# Shaping a minibinder against the MutS2 Smr domain

The starting design is an 89-residue minibinder that rests its second and third helices, and a short stretch of loop, against the Smr domain of endonuclease MutS2 from Caldicellulosiruptor saccharolyticus. All structures and binding outcomes here come from computation, not measurement.

Target sequence: IDVRGKTSDDAILDVDKYLDDAYTSGLRQVTIIHGKGTGVLRQAIRNFLKRHPLVKSFRDGTYGEGEQGVTIVELR

Starting design: SGMEKVKKLLIEAARIHQEVFPGAEASHRVFLEQVKRATTVKELRDNFEDLSLKFSVYRKKGEPKYAGKLEAIKEKLEEAERILKALEQ

The two are predicted to dock like this:
């Protein structure tokens, strides 16, 4: 899911719905594209992810995945 | 008991939250299961913090027609925290 250019509030709502849809579809891993920017959007999304019921873990992307411009999410 | 009161408050708050903000059904069901399975005060504190964070984000989009329900969620979370604080002493 790509949430670049969204407010933190709108991005979090979109991410919440996307995680639910992905989990219901049986996906085990998803990618959130938020960009590097000032880091505000990245941090807001990560704060939300750490308390999300469907999230097992999350990490930065590696080289070729988007580095700190993306967050890779493992689903339960 | 105090733990059972917290569980009841969190389940009630989550159900009202789902009514006001429908969707995300899988996360709602998983959350309810986590509350029902909780056996420690620490687990209930984590459940409380999870719901509180979700509410803090979602209430910014709350329509005025749901003001009473939004207040009910807030009140149940406040009471749940009062009981949690007592259990944690």

The backbone at the start of binder helix 2 hydrogen-bonds to target Asp20, while nearby side chains meet target Tyr23, Pro53 and Leu54. Helix 3 covers target Ile12, Leu13 and Phe48 and forms salt bridges with target Asp9, Asp10, Asp16 and Arg51. Each variant is compared with its parent, the best design so far.

## Helix 2 and the charged flanks of helix 3

In which direction do Ala26→Tyr and Lys61→Leu together push predicted binding? Sharply downward. In the parent, Ala26 lies against target Tyr23 and Lys61 pairs with target Asp10. The variant cannot be placed reliably on the target. Crowding by tyrosine and loss of the lysine's charge are both plausible causes, and neither mutation is kept.

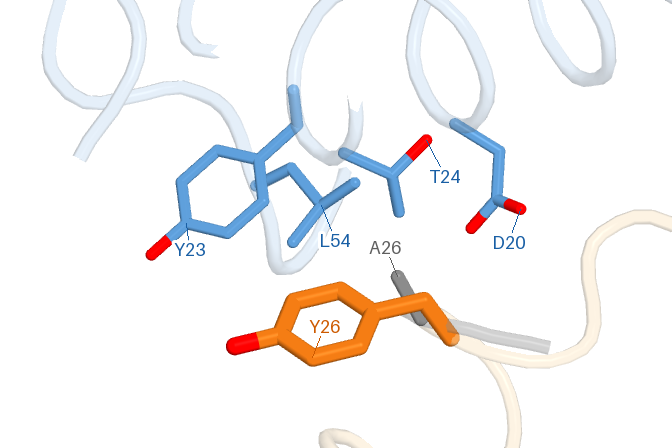
Ala26→Tyr beside target Asp20, Tyr23, Thr24 and Leu54, with the old side chain gray, the new one orange and target residues blue. Throughout, dashed lines are the polar contacts of just the one model drawn; only those that persist from model to model count as bonds in the text.

After Glu25→Lys and Glu49→Asp, is the binder expected to attach better? No, less well, so the parent stays. Position 25 keeps its backbone hydrogen bond to target Asp20, but the shorter Asp49 hardly reaches target Arg51, and binder Asp50 loses its salt bridge to that arginine. Either mutation could be responsible.

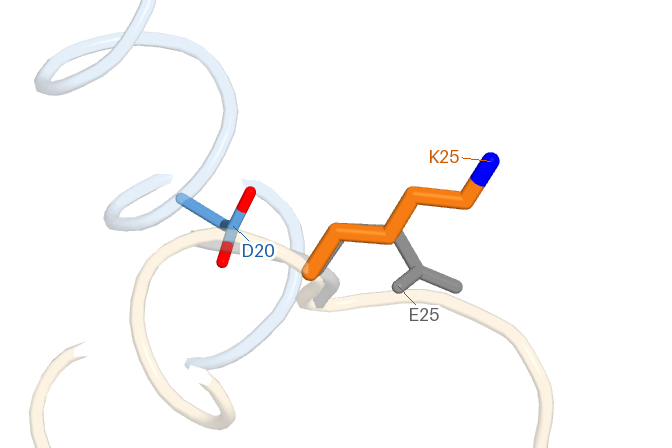
Glu25→Lys beside target Asp20.

Is Glu25→Pro a gain, a loss or neutral for binding? A large predicted gain, and this variant becomes the parent. Proline gives up glutamate's backbone hydrogen bond and only grazes target Asp20, so contacts do not explain the result. Proline often suits a helix's first turn, and its rigid ring may steady the neighboring backbone that holds Asp20.

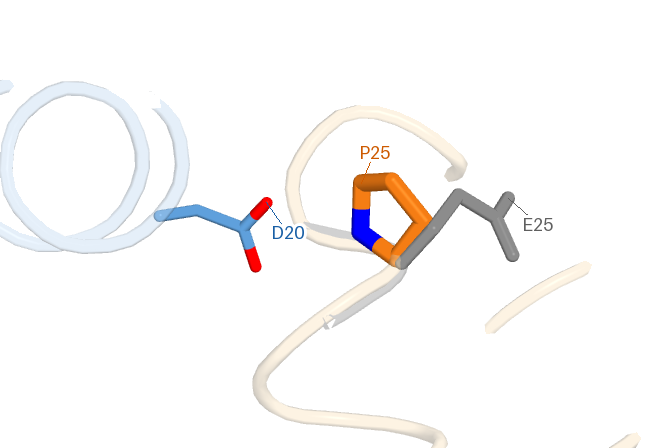
Glu25→Pro beside target Asp20.

Which way does Gln34→Ala move modelled binding? Hardly at all, and the parent stays. Glutamine only brushes target Pro53, and alanine makes no lasting contact, suggesting there is little to lose here.

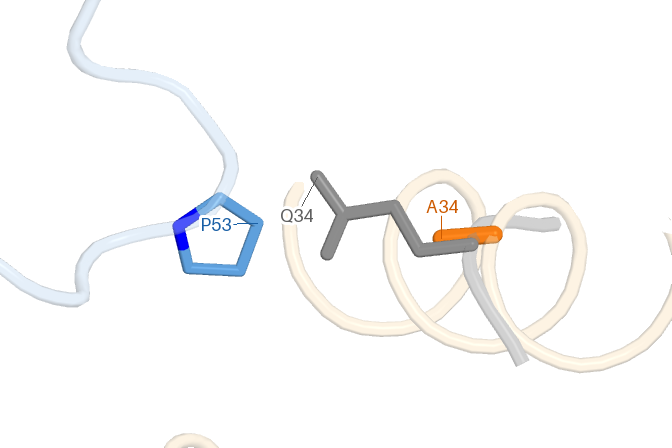
Gln34→Ala beside target Pro53.

Does Pro25→Lys help the binder attach? No, it is predicted to attach less well. The backbone hydrogen bond to target Asp20 returns, and binder Ala26 gains contact with target Leu54. Proline's shape appears to be worth more than these contacts, and it stays.

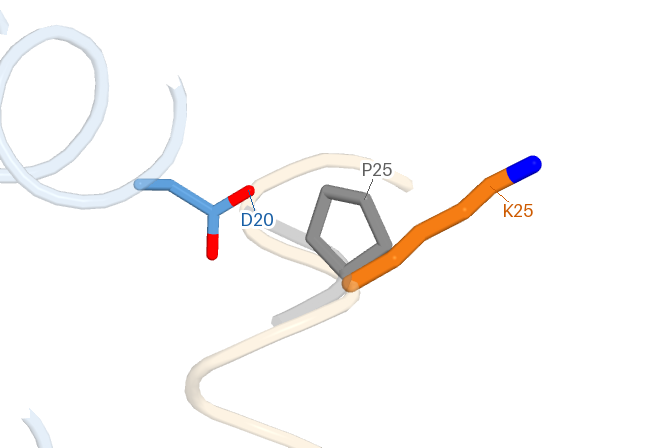
Pro25→Lys beside target Asp20.

## The loop leading into helix 2

Does Ala24→Arg count as a gain, a loss or neutral? A predicted loss. Alanine simply rests on target Asp20. Arginine adds a salt bridge to target Asp16, a hydrogen bond to the Leu13 backbone and contact with Lys17. The richer contacts do not account for the loss; immobilizing a long side chain may cost more than they return.

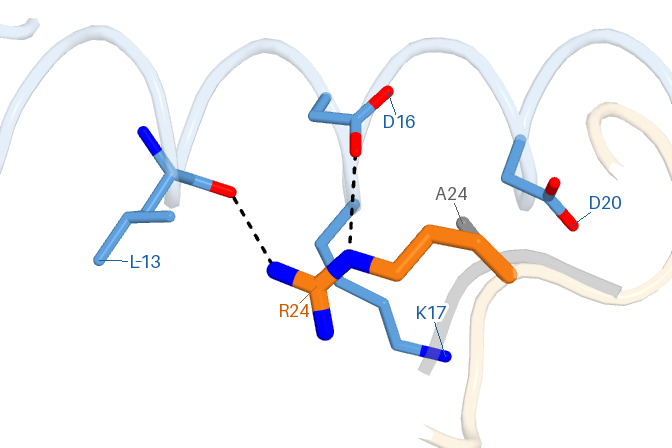
Ala24→Arg among target Leu13, Asp16, Lys17 and Asp20.

Where do Ala24→Asn and Pro25→Lys together take computed binding? Downward. Asn24 hydrogen-bonds to target Asp16, and binder Gln34 to the backbone of target Pro53, while Lys25 only skims target Asp20. Since Pro25→Lys is unfavorable alone, the asparagine need not be to blame.

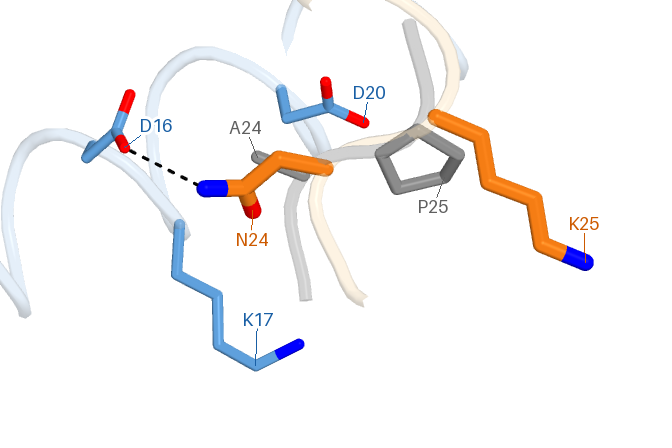
Ala24→Asn and Pro25→Lys near target Asp16, Lys17 and Asp20.

## The helix faces over target Asp20, Phe48 and Arg51

With Ala24→His and Leu53→Asp, does the binder hold on better? No, its predicted hold is weaker. His24 lies against target Asp20 as alanine does. Asp53 trades leucine's nonpolar contact with target Phe48 for a salt bridge to target Arg51, which also pairs with binder Asp46 in place of Asp50. Uncovering the aromatic ring may be costly, though the two mutations cannot be separated.

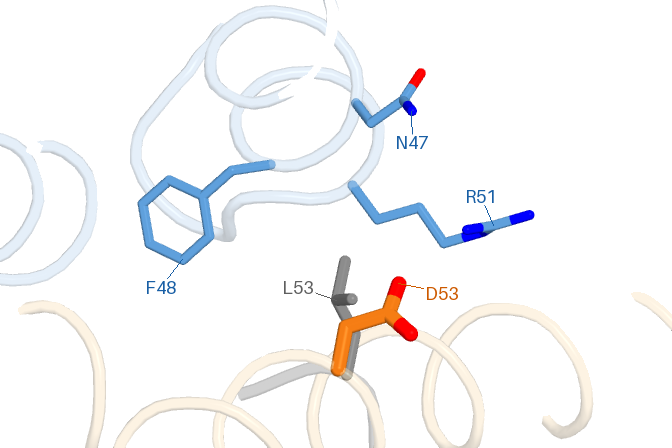
Leu53→Asp near target Asn47, Phe48 and Arg51.

Gain, loss or neutral: which describes Pro25→His? A large predicted loss. As with lysine alone, the backbone hydrogen bond to target Asp20 returns and binder Ala26 meets target Leu54. This again points to the value of proline's rigidity, although the contacts do not show why histidine fares worse than lysine.

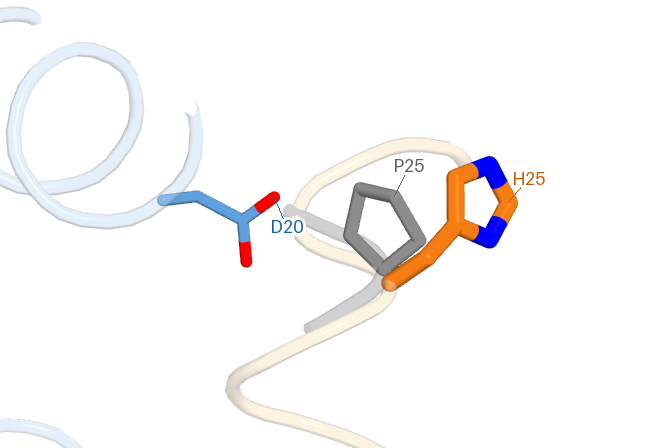
Pro25→His beside target Asp20.

In which direction does Val30→Leu push predicted binding? Downward, so valine stays. Both side chains sit on target Pro53 and Leu54, but with leucine, target Arg51 loses its contact with binder Leu53 and switches its salt bridge from binder Asp50 to Asp46. The extra bulk may disturb how the helices settle.

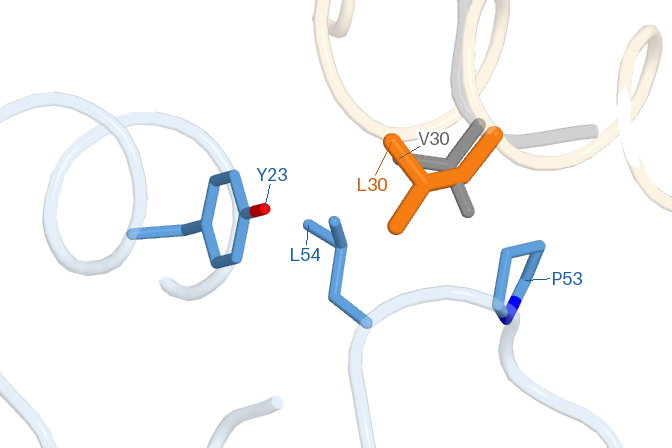
Val30→Leu near target Tyr23, Pro53 and Leu54.

After Ser27→Ala and Glu49→Asp, is the binder expected to attach better? Yes, and both mutations pass into the parent. Ala27 keeps serine's backbone hydrogen bond to target Asp20 and its contact with target Leu54, which binder Ala26 now also touches. Asp49 forms a salt bridge with target Arg51 that glutamate lacks.

Alanine may suit the nonpolar leucine, and the new charge pair may help, but neither mutation is tested alone. Asp49 makes no such bridge in the earlier variant with Lys25, so its role seems to depend on its surroundings.

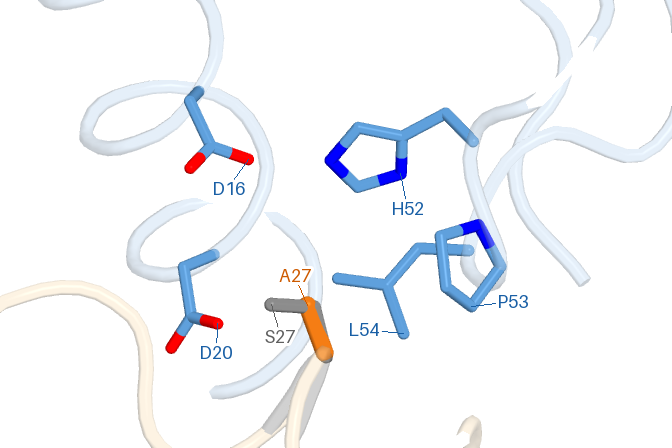
Ser27→Ala among target Asp16, Asp20, His52, Pro53 and Leu54.

## The middle of helix 3

Is Lys54→Asn a gain, a loss or neutral? A computed loss. Lysine forms a salt bridge with target Asp16, whereas the short, uncharged asparagine scarcely reaches Asp16 or Phe48. Binder Phe31 and Leu53 also lose contact with target Pro53 and Phe48, respectively. This position seems to need length and positive charge.

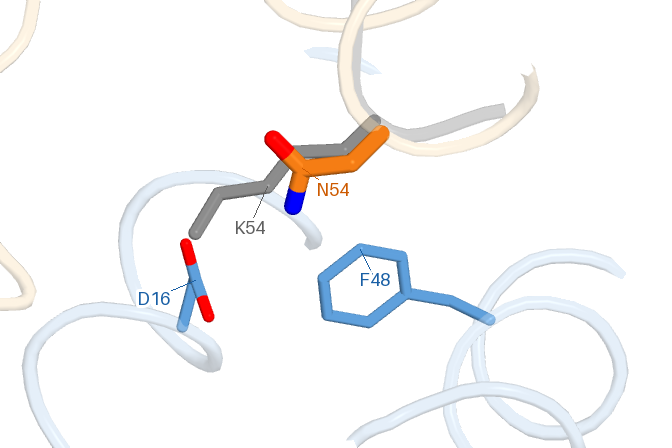
Lys54→Asn near target Asp16 and Phe48.

Which way does Lys54→Arg move modelled binding? Upward, and this variant becomes the parent. Arginine keeps the salt bridge to target Asp16 and also lies against target Phe48. Its long side chain and flat, charged tip probably let it serve the acid and the aromatic ring at once.

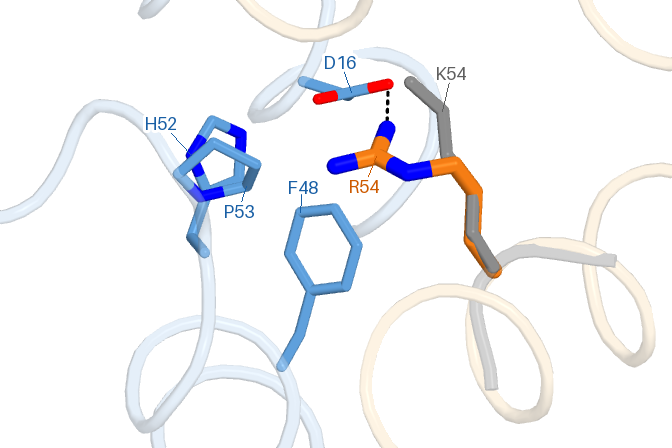
Lys54→Arg among target Asp16, Phe48, His52 and Pro53.

## The loop beside target Lys17 and Asp20

Does Ala24→Gly make the binder attach better? No, predicted binding is about as before, and alanine stays. Removing the methyl group leaves only a faint contact with target Asp20, so that packing apparently contributes little.

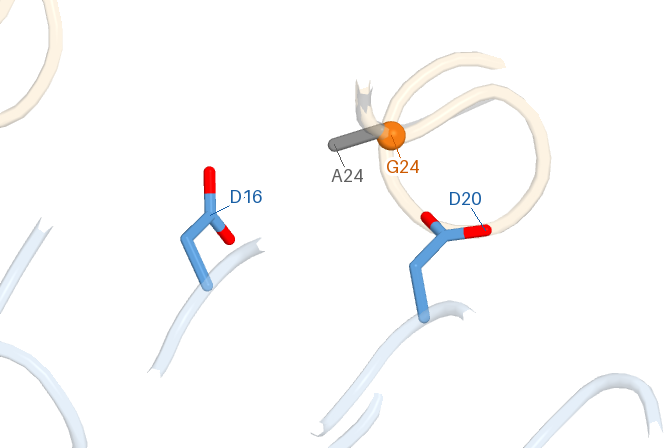
Ala24→Gly near target Asp16 and Asp20.

Does Gly23→Asp come out as a gain, a loss or neutral? Neutral in the prediction, so glycine stays. Aspartate turns a glancing contact with target Lys17 into a salt bridge. However, binder Lys61 loses its bridge to target Asp10 and sits near the like charge of Lys17, so the effects may cancel.

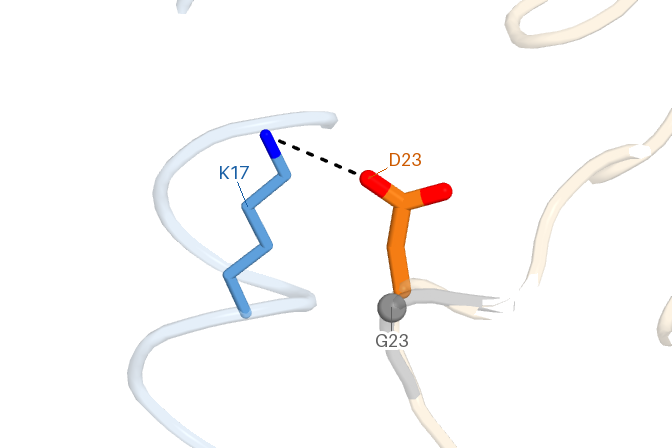
Gly23→Asp beside target Lys17.

## The whole interface

The best design carries Glu25→Pro, Ser27→Ala, Glu49→Asp and Lys54→Arg. It is predicted to bind far better than the starting design, and its interface is modelled with confidence.

Final design: SGMEKVKKLLIEAARIHQEVFPGAPAAHRVFLEQVKRATTVKELRDNFDDLSLRFSVYRKKGEPKYAGKLEAIKEKLEEAERILKALEQ

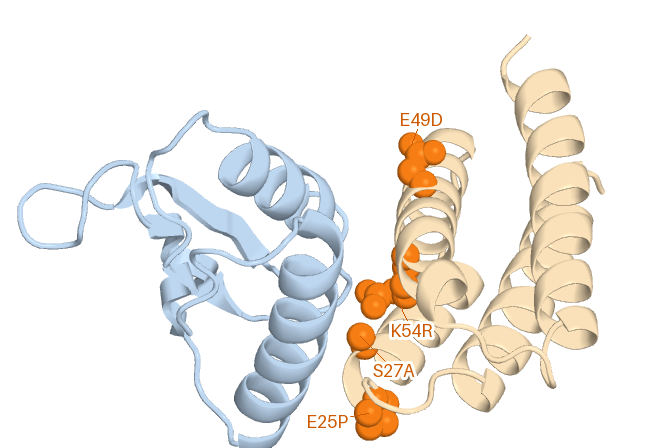
The final complex, with the target pale blue, the binder pale orange and side chains that differ from the start as orange spheres.

On helix 2, the predictions favor proline at binder position 25, followed by alanines at 26 and 27, whose backbone holds target Asp20 while they nestle against target Tyr23 and Leu54. Valine at 30 suits target Pro53 and Leu54 better than leucine does. In the preceding loop, alanine or glycine at 24 is enough.

On helix 3, they favor arginine at 54, reaching target Asp16 and Phe48. The best design also has aspartates at 46, 49 and 50 around target Arg51. Binder Leu53, Val57 and Tyr58 cover target Phe48, Ile12 and Leu13, and lysines at 60 and 61 pair with target Asp9 and Asp10, though none of these supporting positions is tested alone.

The predictions argue against replacing binder Pro25, putting arginine at 24 or leucine at 30, and using a short, neutral residue at 54. They also caution against choosing a mutation just for an added hydrogen bond or salt bridge, since several variants gain one with no improvement in predicted binding.